Side-chain replacements in a nanobody against a bacterial ABC transporter ATP-binding protein

The site on this bacterial ABC transporter ATP-binding protein posed a problem of mixed chemistry. Leucines on its helices lay among charged side chains and polar loops, so a binder had to cover nonpolar surface while compensating polar groups for the water they lost. All structures and outcomes here were computed rather than measured, so every effect on binding is a prediction.

Target sequence: MEEVAISVAELSKSYDEGSSTLEVLSGIDLDIAQGSTVAIMGSSGSGKSSLLQLLAGLVLPTSGKVMFAGQDLAKMGDSELSMLRNQEVGFVYQFHHLLPEFTAAENVAMPAMIGGTSYKESLLLARTLLGQVDLEARSDHLPSQLSGGERQRVAIARALINSPRCIFADEPTGNLDSKNALIISDLLTAFSEKSGITVVVATHDPVVASQMSFCYEISERRLRLLAK

Starting nanobody sequence: QVKLQESGGGLVQPGESLTLSCAVSVRILSFSELGWYRQAPGKQREMVASITNVDLLTYLDSVKGRFTVSRDNTKNTVKLQMNSLKPEDTAIYYCNAIKKLGGREYDYWGQGTQVTVSS

The two are predicted to dock like this:
């Protein structure tokens, strides 16, 4: 029986912009099975990033419900949400957000250290995980010494170190050439298959989306499943 | 509901090998961490080996290089290969699975299997 990683019911998100309200998402329903790979497509400004942030518990919905692994995110306090994100969520950004003063291994180790693992143990785990993305030899390099594709592989390793239930990737290949984009998307799907991690990718690239098991589109603030 | 069943224990001579196996009644990919603990008479239970869902491995220092933990997602099993066994390895070995739900950890345990290394 397939376990549900994320369940979303009638989700809406709006932001106040002074005298008016900007509705970004309206009436979203979505169930994501544990271990599946999901693409969310849409034009720039369609709400892809907002949807990922809602699913990851980074922001709360205006209305509706987000259930993460059976837990209603709206009923969790700030401390509980921070722990959930540290332990059960990995996030990969378009611009990686690696800390420039730390090596690849230190960047990868950071979530484990925040979660309470010792510095020494966290670095050992980070080097092992960098090996799984073919970057062990680069462990002591700073981000400025890495290519864009290498920086994204470091960011993926960082997202994985705490053994998350889900990885959310916001345009993870948006700054990469086509060869590196394929490497990154192959890496995400391989981890999902091997490790049972749920992967949700926001992307405008149809090649990336075609590699996911399920593909949705955001259009006019609503979400629909695309036929494959 | 979740059931863990160990097998493969027994009596062996020092230097010999055993393979412990743990059959899990549900998909093992639903757990964040799987592993093995042991408890010798009069001692506290201690972690021996663990494997995360991204295959990060942790071992007790005294077993590093001798023991190997692995998982088989298709068979829903976790294995512990124990080589170069010593009398100090004599204990009941327990399969353990950890599930993280909303920032909380839930532990599941097997009944244990005896490993005895004669002195």
């Amino acid at each position: 029986m397939e376990e549900v990683a994320i369940s979303v019911a009638e989700l809406s998100k709006s932001y106040d912009e002074g005298s008016s309200t900007l509705e970004v998402l309206s009436g979203i329903d979505l169930d994501i099975a544990q271990g599946s790979t999901v693409a969310i497509m849409g034009s720039s400004g369609s709400g892809k990033s907002s949807l990922l942030q809602l699913l990851a518990g980074l922001v709360l919905p205006t209305s509706g419900k987000v259930m993460f692994a059976g837990q209603d995110l709206a009923k969790m306090g700030d401390s509980e949400l921070s722990m959930l994100r540290n332990q059960e969520v990995g996030f990969v950004y378009q611009f990686h957000h690696l800390l420039p003063e730390f090596t690849a291994a230190e960047n990868v180790a950071m979530p484990a250290m925040i979660g309470g693992t010792s510095y020494k143990e966290s670095l050992l785990l980070a080097r092992t995980l960098l090996g799984q993305v073919d970057l062990e030899a680069r462990s002591d390099h700073l981000p400025s010494q890495l290519s864009g594709g290498e920086r994204q592989r470091v960011a993926i390793a960082r997202a994985l170190i705490n053994s998350p239930r889900c990885i959310f990737a916001d345009e993870p290949t948006g700054n990469l050439d086509s060869k590196n984009a394929l490497i990154i998307s192959d890496l995400l799907t391989a981890f999902s298959e091997k490790s049972g991690i749920t992967v949700v990718v926001a992307t405008h690239d149809p090649v990336v989306a075609s590699q996911m098991s399920f593909c949705y589109e955001i259009s006019e603030r609503r979400l629909r499943l695309l036929a494959k | 509901q979740v059931k863990l069943q160990e097998s493969g224990g027994g009596l062996v001579q020092p230097g010999e090998s055993l393979t412990l196996s743990c059959a899990v009644s549900v998909r093992i990919l639903s757990f964040s961490e799987l592993g093995w603990y042991r408890q010798a008479p009069g001692k506290q239970r201690e972690m021996v080996a663990s494997i995360t869902n991204v295959d990060l491995l942790t071992y007790l220092d005294s077993v590093k290089g001798r023991f190997t933990v692995s998982r088989d997602n298709t068979k829903n099993t976790v294995k512990l290969q124990m080589n170069s066994l010593k009398p100090e390895d004599t204990a009941i070995y327990y399969c353990n699975a950890i599930k993280k739900l909303g920032g909380r950890e839930y532990d599941y345990w097997g009944q244990g299997t005896q490993v005895t290394v004669s002195s």

Residues are numbered sequentially along each chain, without an antibody numbering scheme. In the starting model, the nanobody's CDR1 loop rested against target S195 and G196. CDR2 met target S163 and a helical patch including L125, T128 and L129, while CDR3 reached target E3, A69, Q87, E88 and R165. Each step was compared with the parent, meaning the best design up to that point.

Step 1 replaced T with K at position 58 in CDR2, where the threonine had only grazed target E121. The replacement was computed to be favorable and was carried forward. K58 formed a salt bridge with target E121 and lay against L125, while binder N53 and K100 gained contacts elsewhere. Lysine probably suited the position because it could reach the acid while laying its hydrocarbon stem along the leucine.

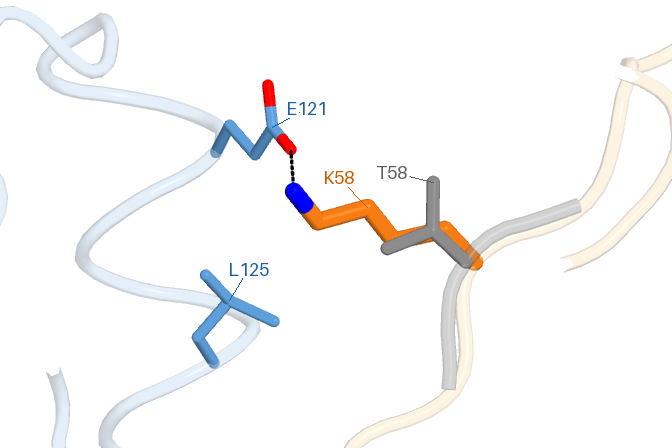
T to K at position 58, with the old side chain in gray, the new one in orange, and target E121 and L125 in blue. The close-ups each come from a single predicted structure, whose polar contacts are dashed; the description keeps to bonds found in a majority of the models.

Step 2 tried S to A at position 32, a CDR1 residue in marginal contact with target S163. The computed effect was neutral, and the parent stayed. Alanine made the same faint contact, suggesting that the serine hydroxyl contributed little.

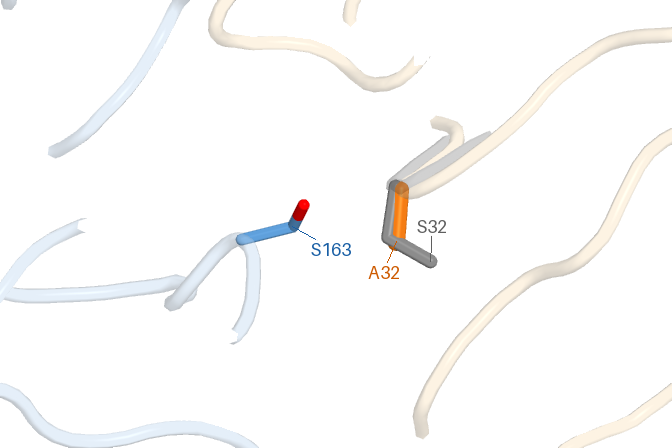
S to A at position 32, beside target S163.

Step 3 introduced L to Y at position 29 in CDR1, where leucine had packed against target S195 and G196. This was computed to be unfavorable. Tyrosine kept target G196 but exchanged S195 for Q34, and binder N53 traded its packing on S195 for a hydrogen bond to the target P164 backbone. The larger ring may have disturbed the fit along this stretch.

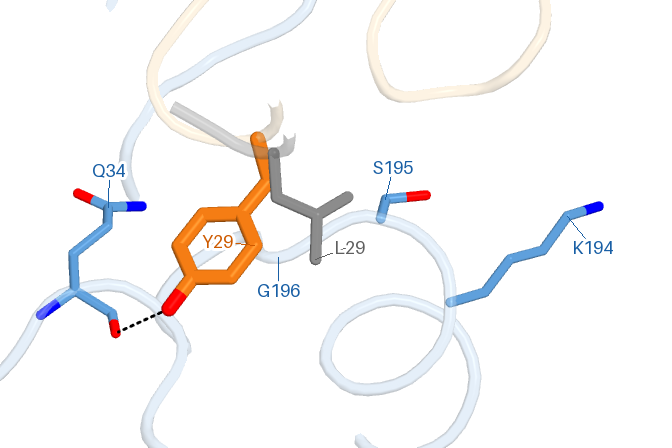
L to Y at position 29, with target Q34, S195 and G196.

Step 4 combined two CDR3 replacements, L to V at position 101 and E to Q at position 105. The leucine had rested on target A69, and the glutamate had brushed target Q87. Together they were computed to be favorable, and both entered the parent. V101 packed against target Q71, while Q105 remained at the edge of Q87. A smaller side chain or the removal of a negative charge could have helped, but their effects were not separated.

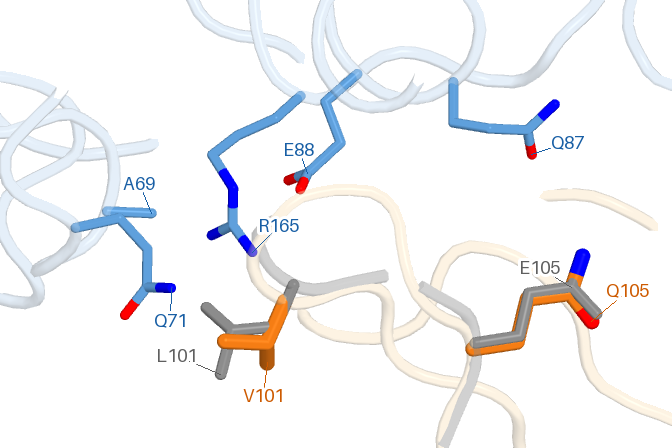
L to V at position 101 and E to Q at position 105, with target A69, Q71 and Q87.

In step 5, the replacement was D to Y at position 55 in CDR2, whose aspartate had lightly touched target Q132 and K194. The computed result was unfavorable. Tyrosine packed against K194, and the salt bridge from binder K99 to target E3 disappeared. An acid near the target lysine may have been worth more than the added packing.

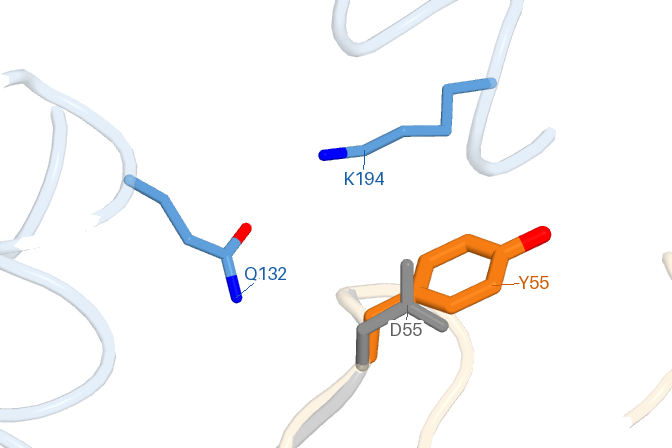
D to Y at position 55, near target Q132 and K194.

Step 6 repeated L to Y at position 29 on the updated parent, in which leucine still contacted target S195 and G196. It was again computed to be unfavorable. Tyrosine packed only against G196, while binder N53 gained contacts with target P164 and I197. As before, the ring seemed unable to take the leucine's place against S195.

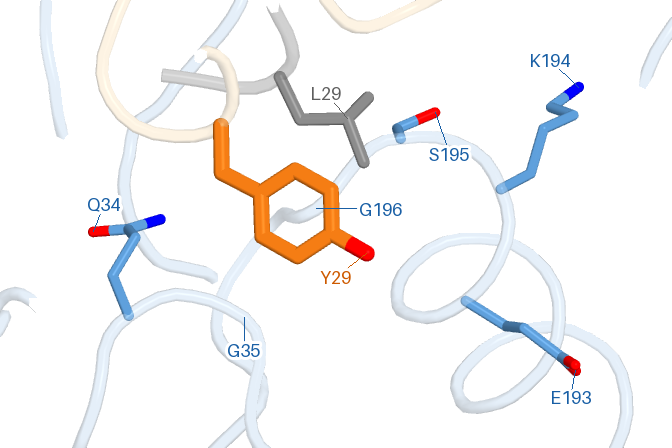
L to Y at position 29, with target Q34, K194, S195 and G196.

Step 7 made the replacement G to F at position 102 in CDR3, where the glycine backbone had hydrogen-bonded to target E88. This was computed to be strongly unfavorable. The complex could not be modeled reliably, so no new contacts could be assigned. The loop plausibly needed glycine's small size or backbone freedom to approach E88.

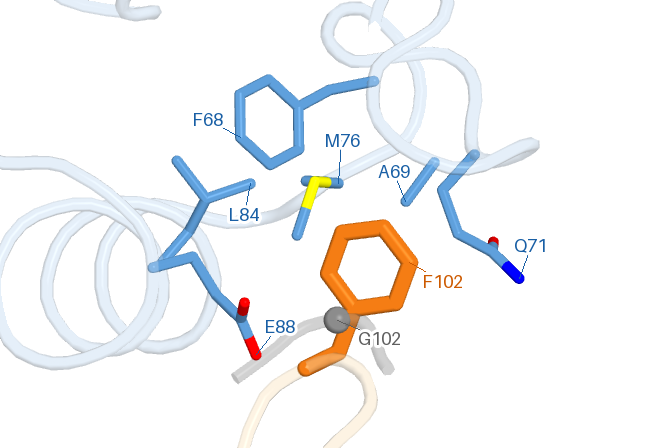
G to F at position 102, with target F68, Q71, L84 and E88.

Step 8 tested N to Q at position 53 in CDR2, where asparagine had packed against and hydrogen-bonded to target S163. Predicted binding was essentially unchanged, and asparagine was retained. Glutamine moved its packing and hydrogen bonding to target S195, apparently an even exchange. The salt bridge from binder K99 to target E3 was also lost, without a net penalty.

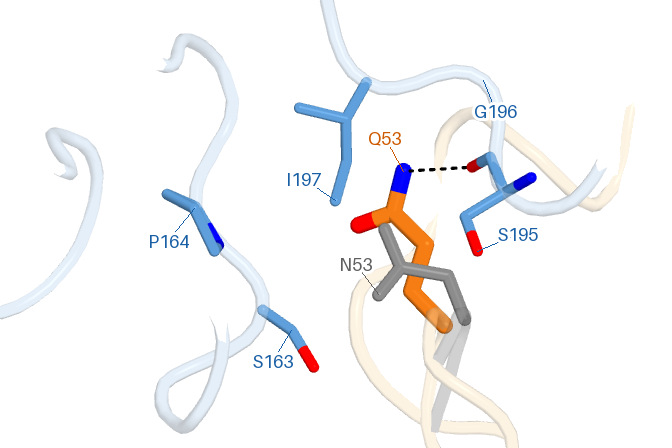
N to Q at position 53, with target S163, P164 and S195.

Step 9 changed V to A at position 101, where valine had leaned on target Q71. Computed to be favorable, the alanine was carried forward. It only skimmed target A69, E88 and R165, while binder K100 lost contacts with target Q87 and binder K99 came close to the like-charged target R165. These contacts did not explain the gain, although less bulk may have let the loop settle more easily.

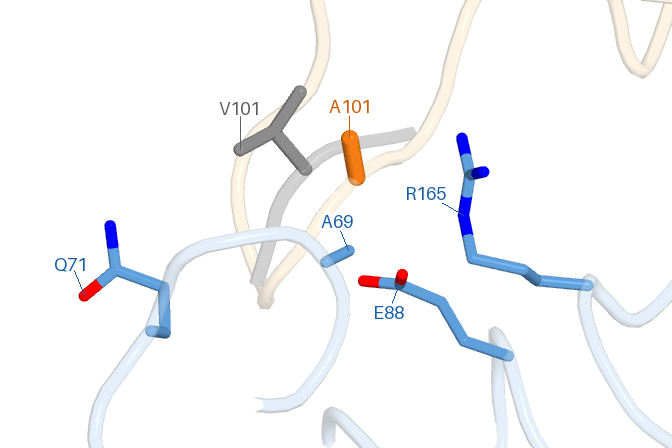
V to A at position 101, with target A69, Q71, E88 and R165.

Step 10 paired L to Y at position 29 with S to R at position 30. The leucine had packed against target S195, whereas the serine had no stable contact. The pair was computed to be highly unfavorable. Y29 shifted to target Q34 and G196, and binder N53 lost its packing on target S195. Salt bridges appeared from binder R30, D55 and R104 to target E3, K194 and E80, respectively, yet did not rescue the design, perhaps because exposed charges are already well solvated. Arginine was not tested alone, so its share of the loss remained uncertain.

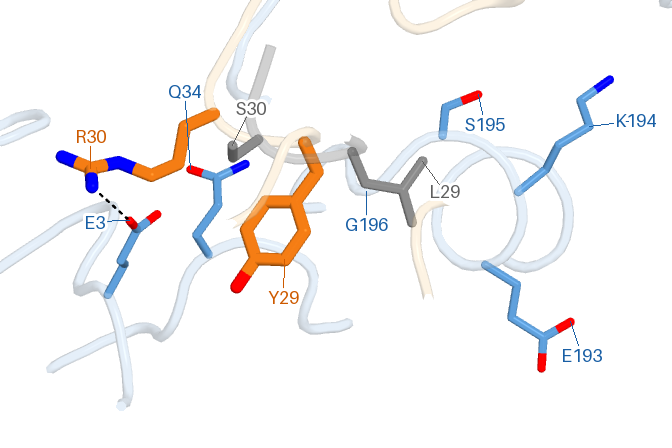
L to Y at position 29 and S to R at position 30, with target E3, Q34, S195 and G196.

Step 11 altered CDR3 by K to R at position 99 and D to F at position 107. The lysine had formed a salt bridge with target E3 near target R165, and the aspartate had made no lasting contact. This combination was computed to be unfavorable. Neither new residue engaged the target steadily, although binder K100 regained contacts with target Q87. Losing the salt bridge may have mattered, but that loss had been tolerated in step 8, and the phenylalanine could also have been responsible.

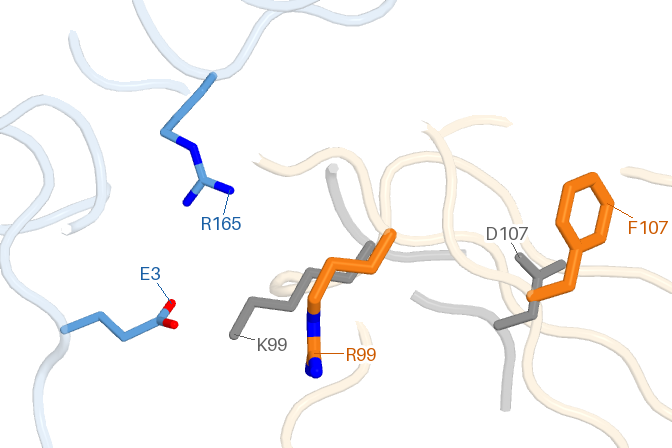
K to R at position 99 and D to F at position 107, with target E3 and R165.

Step 12 examined G to E at position 102, the glycine whose backbone bonded to target E88. The replacement was computed to be unfavorable by a wide margin. Glutamate packed against target Q71, the E88 bond was gone, and the backbone of binder G103 also switched from E88 to Q71. Charge repulsion may have contributed, but the similar outcome with uncharged phenylalanine pointed to a need for glycine itself.

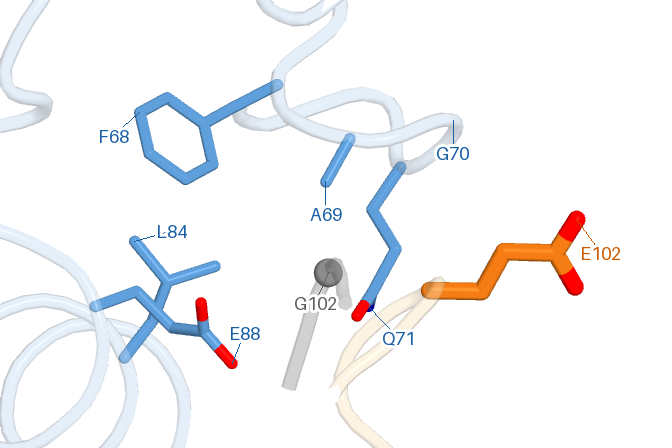
G to E at position 102, with target Q71, L84 and E88.

Step 13 revisited N to Q at position 53. In this parent, asparagine hydrogen-bonded to target S163 and the S195 backbone, and also packed against S195. The computed effect was again neutral, leaving the parent in place. Glutamine concentrated its contacts on S195, suggesting that either amide could serve. Binder K58 lost its salt bridge with target E121, so that bridge may not have been the whole benefit of the lysine.

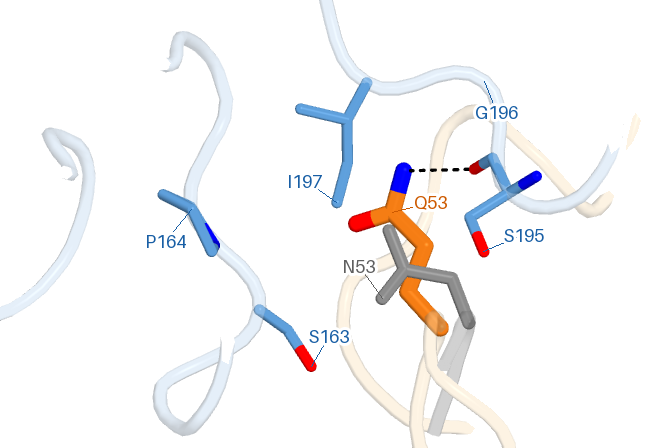
N to Q at position 53, with target S163, S195 and I197.

Step 14 joined D to Q at position 55 with G to L at position 102. The aspartate had sat at the fringe of target Q132 and K194, and the glycine had bonded to target E88. A strongly unfavorable effect was computed, and no dependable binding arrangement emerged. The other replacements of G102 made leucine the likelier cause, though this step did not isolate it.

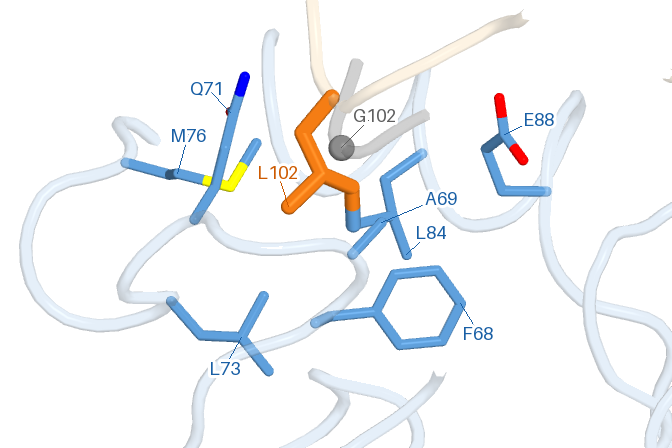
G to L at position 102, with target F68, Q71, L84 and E88.

Step 15 brought together S to R at position 32 and V to N at position 54. The serine had grazed target S163, while the CDR2 valine had packed against target L129 and bonded through its backbone to Q132. The two were computed to be very unfavorable. R32 hydrogen-bonded to the backbones of target Q87 and S163 and formed a salt bridge with E88, but lay close to target R165. N54 kept the Q132 bond and added one to the target L160 backbone, but no longer packed against L129. Binder N53, L56 and N73 also lost contacts. Charge repulsion, crowding or a polar group on the leucine patch could each have outweighed the new bonds.

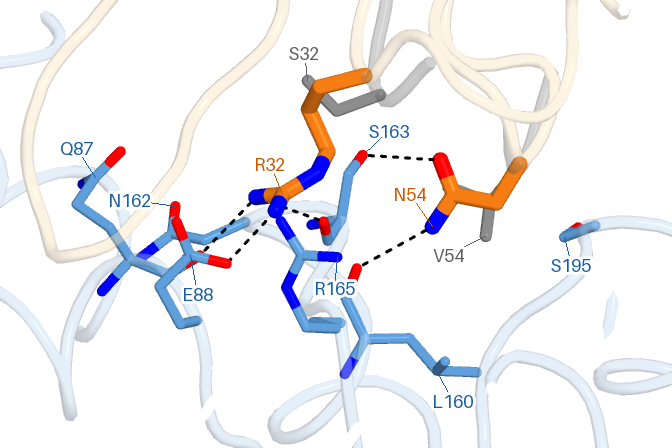
S to R at position 32 and V to N at position 54, with target Q87, E88, L160, S163 and R165.

The best design overall came from step 9 and was computed to be far more favorable than the start. It carried T to K at position 58, L to A at position 101 and E to Q at position 105, and its interface was predicted with confidence.

Final nanobody sequence: QVKLQESGGGLVQPGESLTLSCAVSVRILSFSELGWYRQAPGKQREMVASITNVDLLKYLDSVKGRFTVSRDNTKNTVKLQMNSLKPEDTAIYYCNAIKKAGGRQYDYWGQGTQVTVSS

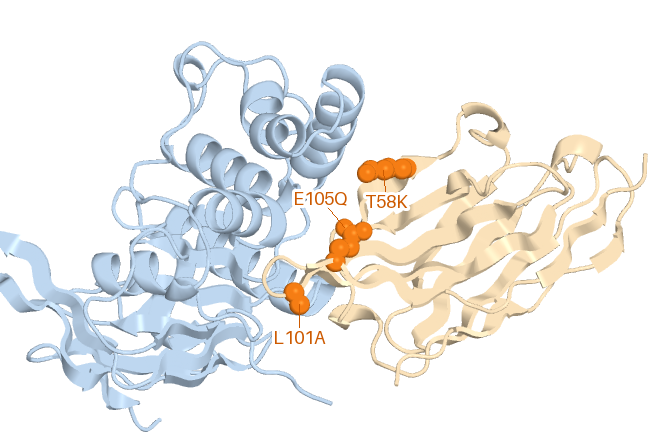
The final complex, with the target in pale blue, the binder in pale orange and the side chains that differ from the start as orange spheres.

Against this target, the predictions favored nonpolar binder residues V54 and L56 on the leucine patch, flanked by K58 reaching target E121. They favored leucine over tyrosine at binder position 29 and aspartate over tyrosine at 55, and accepted either amide at 53 beside target S195. In CDR3, they favored a small residue at 101 and glycine at 102, with the backbones of G102 and G103 bonded to target E88. Binder K99 paired with target E3, while K100 and framework N73, neither of which was varied, supplied further hydrogen bonds. The predictions argued most strongly against replacing G102, and also against the combinations that placed arginine at 30 or 32, where new salt bridges came alongside a loss of existing packing.